# Worked Example: A Minibinder Against a DUF3630 Domain-Containing Protein

The target is a DUF3630 domain-containing protein from Bacteroidota, and the binder is a minibinder of 86 residues.

Target sequence: MKPKLEIDKGWTEAIIDDDCGFDKFYKVAHILETNFNLIFTNKLNHFDIIYWDFDFKGSKLVLSYNIYLGISISPLAFKESTLADNNAAEEIGTLLFQKLLNLD

Starting binder sequence: MSAKELKKKAEKMLKKELRDGGIAIYLAEKNPSVPREVIEKLKKLFGQAGKLYHIVKSSDSAEEYEKAIKELRKVVAERERIEAAQ

In silico complex, binder last:
Amino acid sequence: MKPKLEIDKGWTEAIIDDDCGFDKFYKVAHILETNFNLIFTNKLNHFDIIYWDFDFKGSKLVLSYNIYLGISISPLAFKESTLADNNAAEEIGTLLFQKLLNLD
Amino acid sequence: MSAKELKKKAEKMLKKELRDGGIAIYLAEKNPSVPREVIEKLKKLFGQAGKLYHIVKSSDSAEEYEKAIKELRKVVAERERIEAAQ
Repeated sequence: MKPKLEIDKGWTEAIIDDDCGFDKFYKVAHILETNFNLIFTNKLNHFDIIYWDFDFKGSKLVLSYNIYLGISISPLAFKESTLADNNAAEEIGTLLFQKLLNLD
Repeated sequence: MSAKELKKKAEKMLKKELRDGGIAIYLAEKNPSVPREVIEKLKKLFGQAGKLYHIVKSSDSAEEYEKAIKELRKVVAERERIEAAQ
């Protein structure tokens, strides 16, 4: 099972959950820390958005929450992302999505 | 275009702007050179897009969808102007 991917903007955005509250963001972040040994940096918690940066396979990515759009993973570089960055975002997004499905 | 098709178009445009607006705030917060007043303006634009999104989702009116698209284009243009100035 793969997450929905949004690529229209020139980078990969892996949609983890498009209908959830901010509490799920913290649960998802905890899974990434504990099951994937990821470390978050530059944590922005601001009104209706949450953006936490992490490294995965040499790429800089961001776990985001948007009150209107839910939780997604994308390259930190956005428009300047490389193919490797976009592949990394898809890969960790897929692994996380599959992990979440298995916990249900 | 049917009202149903226009609603889907409006929702797609609004989702795109809500993502772009969130990214703009994120990038602005990370840049210490960006004045607080600019960040607050970006937040206001984000809130305006959110309000339009709620209107479109809760409405059955093609007129309301068209009005929301028109107002959204103003939000997009202003956000892009702010980003270009930074």

Every structure and every effect on binding described here was computed, not measured in a laboratory.

## Helix 2 beside His46 and Tyr68

Trial 1 replaced the binder's Lys43, on helix 2, with phenylalanine (K43F). The mutation was predicted to be advantageous, and it was carried into the baseline. Lys43 had packed against the target's His46. Phe43 kept that contact and added the target's Ile49. A likely reason is that a nonpolar aromatic ring suits Ile49 better than a charged lysine does.

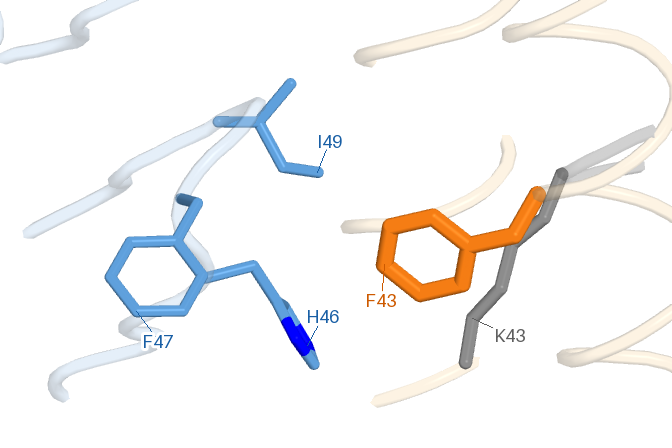
Close-up of K43F, with the old side chain in gray, the new one in orange, and the target's His46, Phe47 and Ile49 in blue. Only one of the repeated predictions is pictured each time, with dashes for its possible hydrogen bonds; the text counts only contacts that most of the models share.

Trial 2 changed two neighboring binder residues farther along helix 2, G50Y and K51L. Together they were predicted to be severely damaging, and the baseline stayed as it was. Gly50 had only grazed the target's Tyr68, and Lys51 had made no lasting contact with the target. Neither new side chain was placed reliably by the model, so the contacts cannot say what went wrong, or which mutation was responsible.

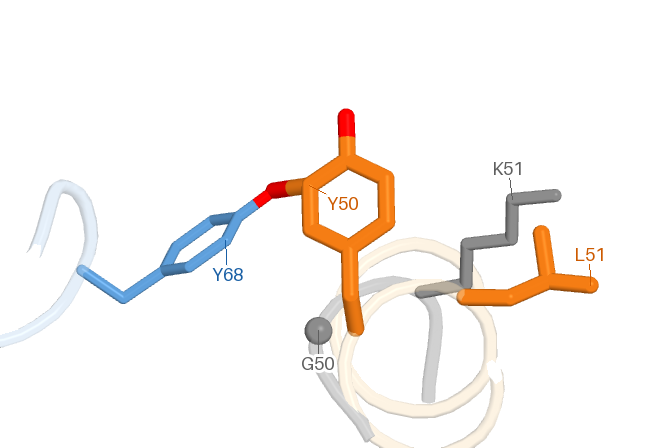
Close-up of G50Y and K51L beside the target's Tyr68.

## Helix 1 and helix 2 across the sheet

Trial 3 replaced the binder's Ile23, on helix 1, with threonine (I23T). This was predicted to be damaging, and the mutation was dropped. Ile23 had packed against the target's Trp11 and Phe78, while its backbone hydrogen-bonded to the target's Tyr51. Thr23 kept only the packing on Phe78. The smaller, more polar side chain was probably a poorer partner for two large aromatic residues.

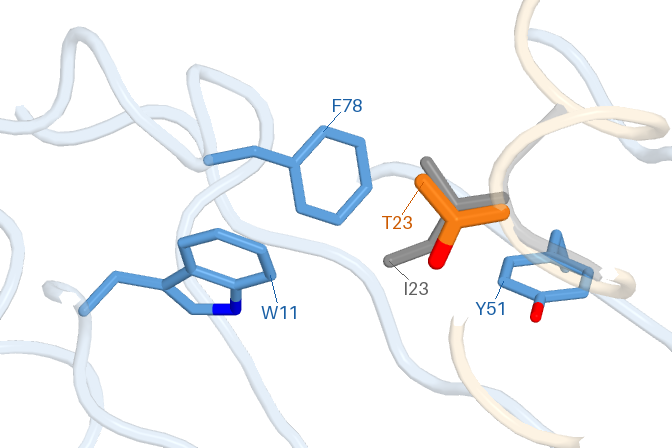
Close-up of I23T with the target's Trp11, Tyr51 and Phe78.

Trial 4 combined K15T on helix 1 with F46M on helix 2. The pair was predicted to be tolerated, with no real change, so the baseline was kept. Thr15 still packed on the target's Leu69, as Lys15 had. Phe46 had packed on the target's Asp48, Ile49, Asn66 and Tyr68; Met46 held all of these but Asn66. Methionine is also large and nonpolar, which may be why so much contact survived. Because the mutations came together, a small gain from one could hide a small loss from the other.

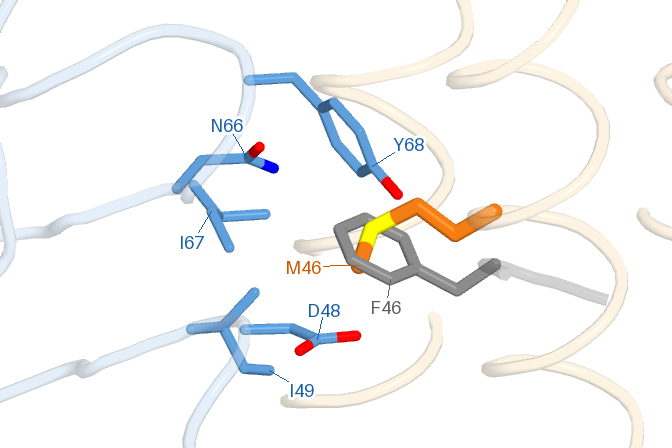
Close-up of F46M with the target's Asp48, Ile49, Asn66, Ile67 and Tyr68.

Trial 5 returned to the binder's Lys15 on helix 1, this time alone, with phenylalanine (K15F). It was predicted to be damaging and was not kept. Phe15 packed on the target's Leu69 just as Lys15 had, and the backbone of the binder's Gly22 even gained a hydrogen bond to the target's Tyr51. The contacts therefore do not explain the loss.

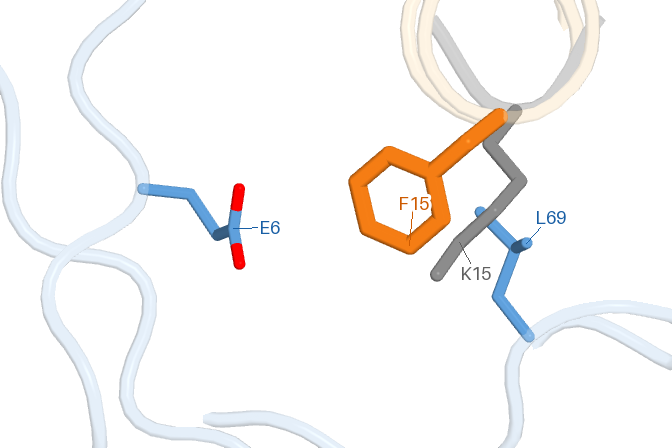
Close-up of K15F with the target's Glu6 and Leu69.

## Gly50 on helix 2

Trial 6 tested the binder's Gly50 by itself, with methionine (G50M). The prediction was strongly damaging, and the baseline stood. Met50 did gain packing on the target's Asp48 and Tyr68, where glycine had barely reached Tyr68. Elsewhere, however, the binder's Leu18 lost its backbone hydrogen bond to the target's Asn66, Ile25 lost its packing on Ile49, and Phe46 lost its packing on Asp48. The added bulk may have disturbed these better-placed neighbors.

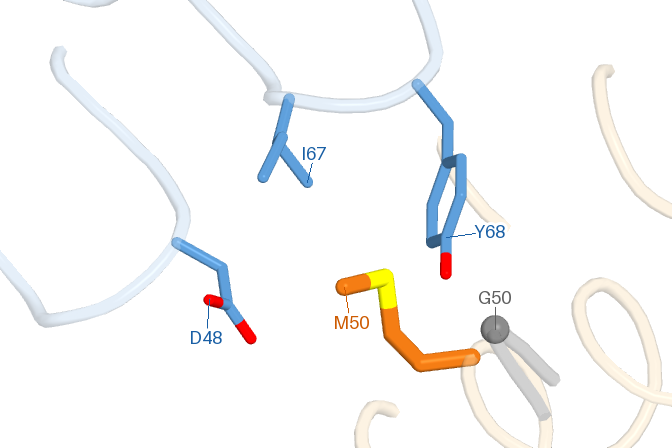
Close-up of G50M with the target's Asp48, Ile67 and Tyr68.

Trial 7 placed a smaller, branched side chain at the same binder position (G50V). It too was predicted to be strongly damaging, and it was set aside. Val50 packed on the target's Tyr68, the binder's His54 gained packing and a hydrogen bond there, and the binder's Tyr26 reached the target's Val62. Against this, three helix 1 contacts disappeared: Leu18 with the target's Leu69, Arg19 with Glu13, and Tyr26 with Leu76. As with methionine, a larger side chain than glycine probably cost more than its own contacts returned.

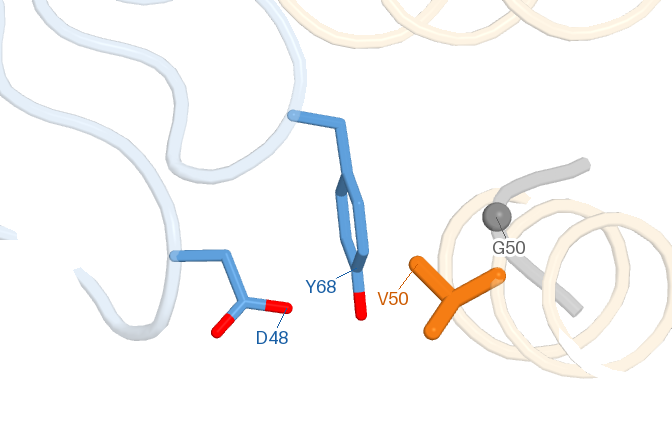
Close-up of G50V with the target's Asp48 and Tyr68.

## Helix 1 near Tyr51, with helix 2

Trial 8 joined G22N on the binder's helix 1 to F43K on helix 2, the latter restoring the original lysine. The combination was predicted to be strongly damaging, and neither mutation was adopted. Gly22 had lightly touched the target's Ile49 and Tyr51, and Phe43 had packed on His46 and Ile49. Neither replacement had a dependable modelled position. Losing Phe43 may have contributed, given the first trial, but the share owed to Asn22 is unknown.

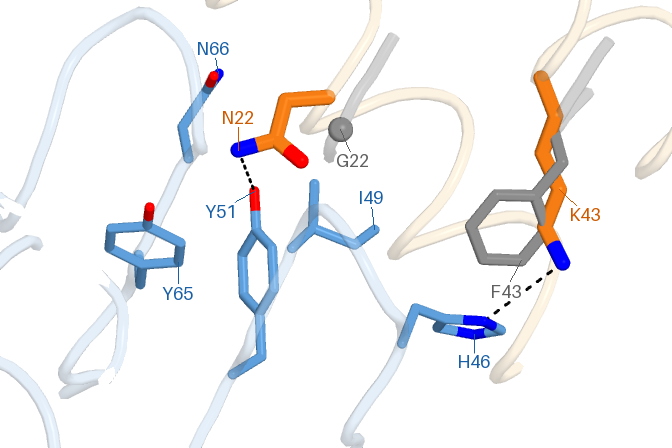
Close-up of G22N and F43K with the target's His46, Ile49, Tyr51, Tyr65 and Asn66.

Trial 9 paired K15M on the binder's helix 1 with G50W on helix 2. The pair was predicted to be strongly damaging, leaving the baseline unchanged. Lys15 had packed on the target's Leu69 and Gly50 had only brushed Tyr68; the model placed neither new side chain with confidence. Bulk at position 50 is a plausible cause, since methionine and valine also failed there alone, but this trial does not separate it from K15M.

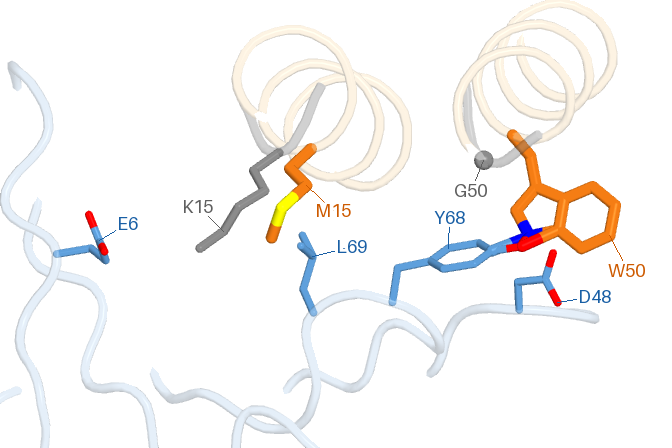
Close-up of K15M and G50W with the target's Glu6, Asp48, Tyr68 and Leu69.

Trial 10 replaced the binder's Gly22, on helix 1, with serine (G22S). The mutation was predicted to be advantageous and joined the baseline. In place of glycine's faint touch on Ile49 and Tyr51, Ser22 packed on the target's Tyr51 and hydrogen-bonded to it. A small polar side chain probably supplied a useful bond without adding much bulk.

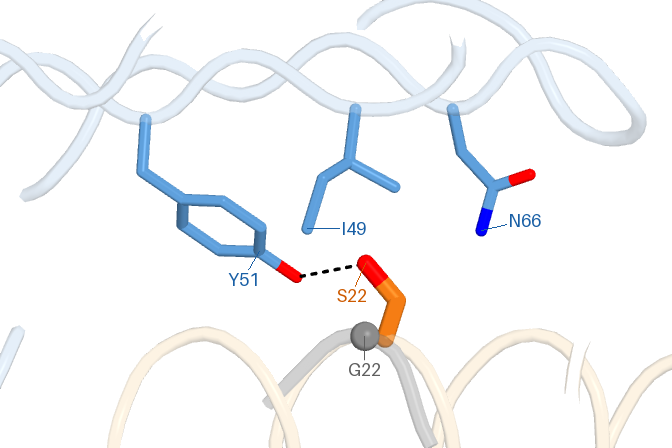
Close-up of G22S with the target's Ile49, Tyr51 and Asn66.

## The middle of helix 1

Trial 11 combined Y26N, on the binder's helix 1, with G50W on helix 2. Together they were predicted to be strongly damaging, and the baseline was retained. Tyr26 had packed on the target's Leu44, Tyr51, Leu76 and Phe78 and hydrogen-bonded to Asp53. Asparagine is much smaller and has no aromatic ring, so it could hardly replace all that packing. Still, neither new residue was modelled reliably, and G50W clouds the verdict on Y26N.

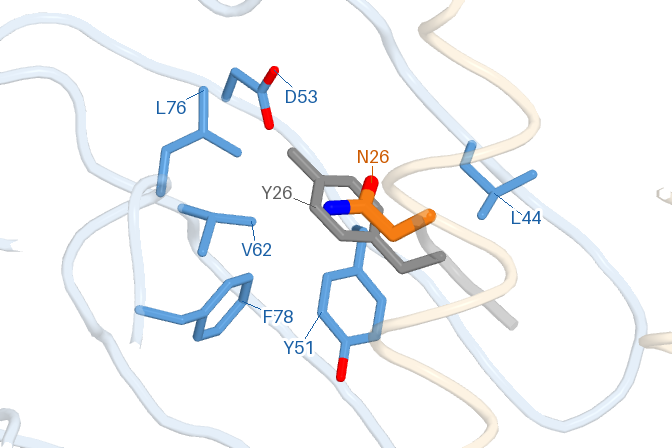
Close-up of Y26N with the target's Leu44, Tyr51, Asp53, Val62, Leu76 and Phe78.

Trial 12 exchanged the binder's Ile23, on helix 1, for lysine (I23K). It was predicted to be damaging and went no further. Lys23 still packed on the target's Trp11 and Phe78, and its backbone gained a hydrogen bond to Tyr51. Contact alone was evidently not enough. A charged side chain is probably less at ease than isoleucine against these aromatic residues, in keeping with the earlier loss on changing to polar threonine.

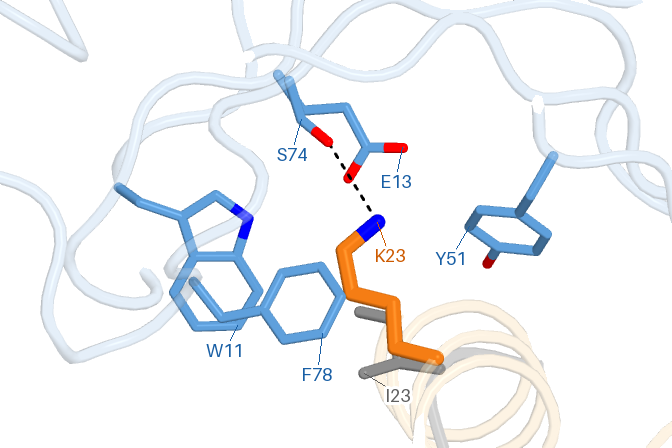
Close-up of I23K with the target's Trp11, Glu13, Tyr51, Ser74 and Phe78.

## The loop, the start of the interface and helix 3

Trial 13 replaced the binder's Ser33, in a loop, with threonine (S33T). It was predicted to be tolerated, with the baseline left in place. Neither side chain made a steady contact with the target, and the two are chemically similar, so a neutral result is unsurprising.

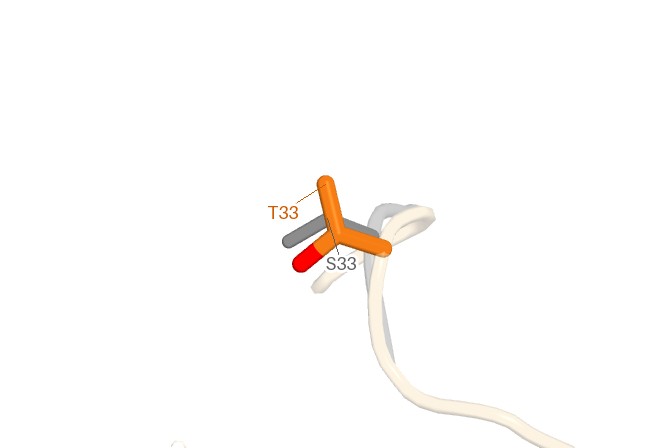
Close-up of S33T, with no target residue close enough to be drawn.

Trial 14 changed the binder's Arg19, on helix 1, to tyrosine (R19Y). The mutation was predicted to be damaging and was rejected. Arg19 had formed a salt bridge with the target's Glu13 and packed on it and on Lys9, despite sharing Lys9's positive charge. Tyr19 packed on Lys9, Trp11, Glu13 and Leu69 and hydrogen-bonded to Trp11, while the binder's Tyr26 lost its packing on Leu76. The likely cost was the salt bridge, which neutral tyrosine cannot form.

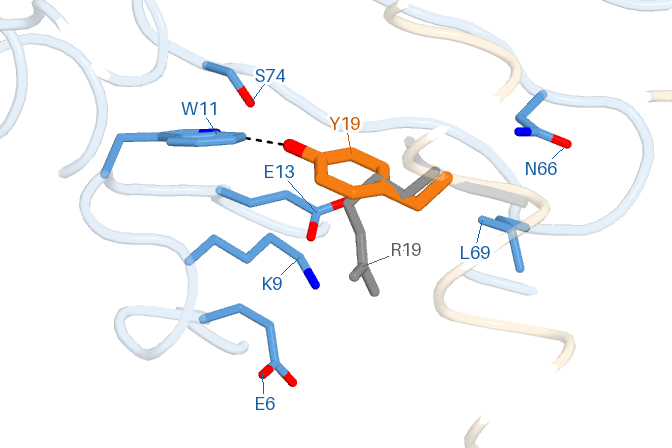
Close-up of R19Y with the target's Glu6, Lys9, Trp11, Glu13, Asn66, Leu69 and Ser74.

Trial 15 replaced the binder's Tyr65, on helix 3, with histidine (Y65H). It was predicted to be tolerated, about level with the baseline, which did not change. Neither residue had a steady contact with the target, so the interface had little to lose or gain.

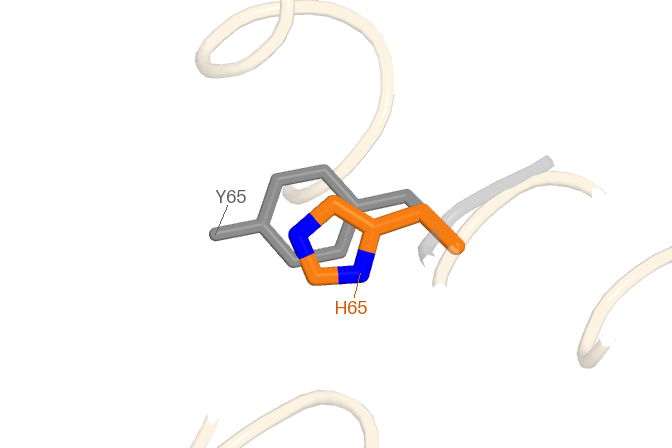
Close-up of Y65H, with no target residue close enough to be drawn.

## Helices 1 and 2 around Leu44 and Tyr68

Trial 16 made two mutations, E29D on the binder's helix 1 and H54N on helix 2. The pair was predicted to be advantageous, and both entered the baseline. The contacts do not explain why. Asp29 kept the packing on the target's Leu44 but lost Glu29's hydrogen bond to His46; Asn54 merely skimmed Tyr68, where His54 had packed; and the binder's Tyr26 lost its packing on Leu76. Nor can the gain be assigned to either mutation.

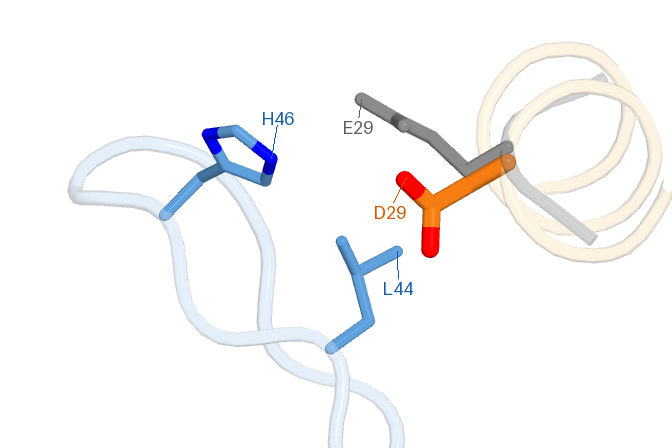
Close-up of E29D with the target's Leu44 and His46.

Trial 17 combined G50W and K51A on the binder's helix 2. The outcome was predicted to be strongly damaging, and the baseline held. Trp50 packed on the target's Ile67 and Tyr68, and the binder's Tyr26 gained packing on Asp53, but Phe46 lost its packing on Tyr68. Position 51 had no steady target contact before or after. The large tryptophan may have competed with Phe46 for Tyr68.

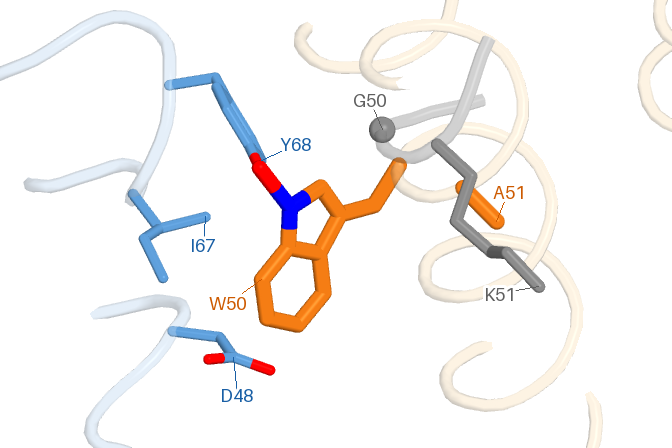
Close-up of G50W and K51A with the target's Asp48, Ile67 and Tyr68.

## The assembled interface

The overall best was the design from trial 16, carrying K43F, G22S, E29D and H54N. It was predicted to bind far better than the starting design.

Final binder sequence: MSAKELKKKAEKMLKKELRDGSIAIYLADKNPSVPREVIEKLFKLFGQAGKLYNIVKSSDSAEEYEKAIKELRKVVAERERIEAAQ

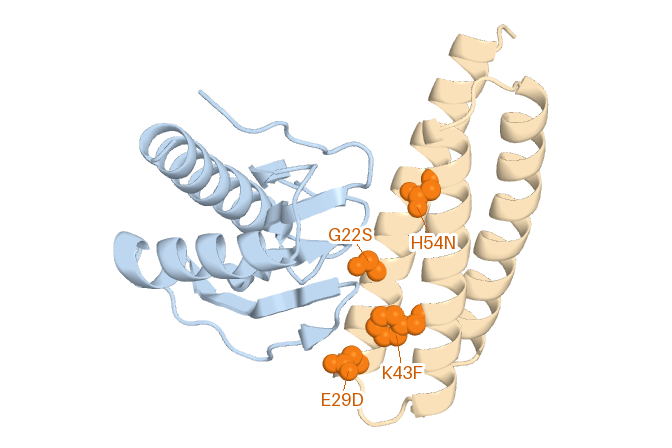
The whole final complex, with the target in pale blue, the binder in pale orange, and the side chains that differ from the start as orange spheres.

## What this target wants from a binder

The predictions favor a nonpolar helix 1 face with a few well-placed polar groups. Position 23 should stay isoleucine against the target's Trp11 and Phe78, since threonine and lysine were both damaging. Tyr26 makes the broadest set of helix 1 contacts and is best kept, though its only replacement was tested alongside G50W. Arg19 is favored for its salt bridge with Glu13, and Lys30 forms another with Asp53, though it was never varied. Serine suits position 22, beside Tyr51.

On helix 2, the predictions favor phenylalanine at position 43, against His46 and Ile49. A large nonpolar residue at 46 fits the same surface; methionine appeared acceptable, but only in a combined trial. Position 50 should remain glycine: methionine and valine were strongly damaging alone, as was every combination containing tyrosine or tryptophan there.

Lysine remains the safer choice at position 15, where phenylalanine was damaging and threonine was tolerated only in company. Aspartate at 29 and asparagine at 54 are favored as a pair, for reasons the contacts leave open. Changes away from the interface, at 33 and 65, made little difference. The main warning is that new contacts do not guarantee a better design: several damaging mutations gained them while losing better-suited chemistry or disturbing their neighbors.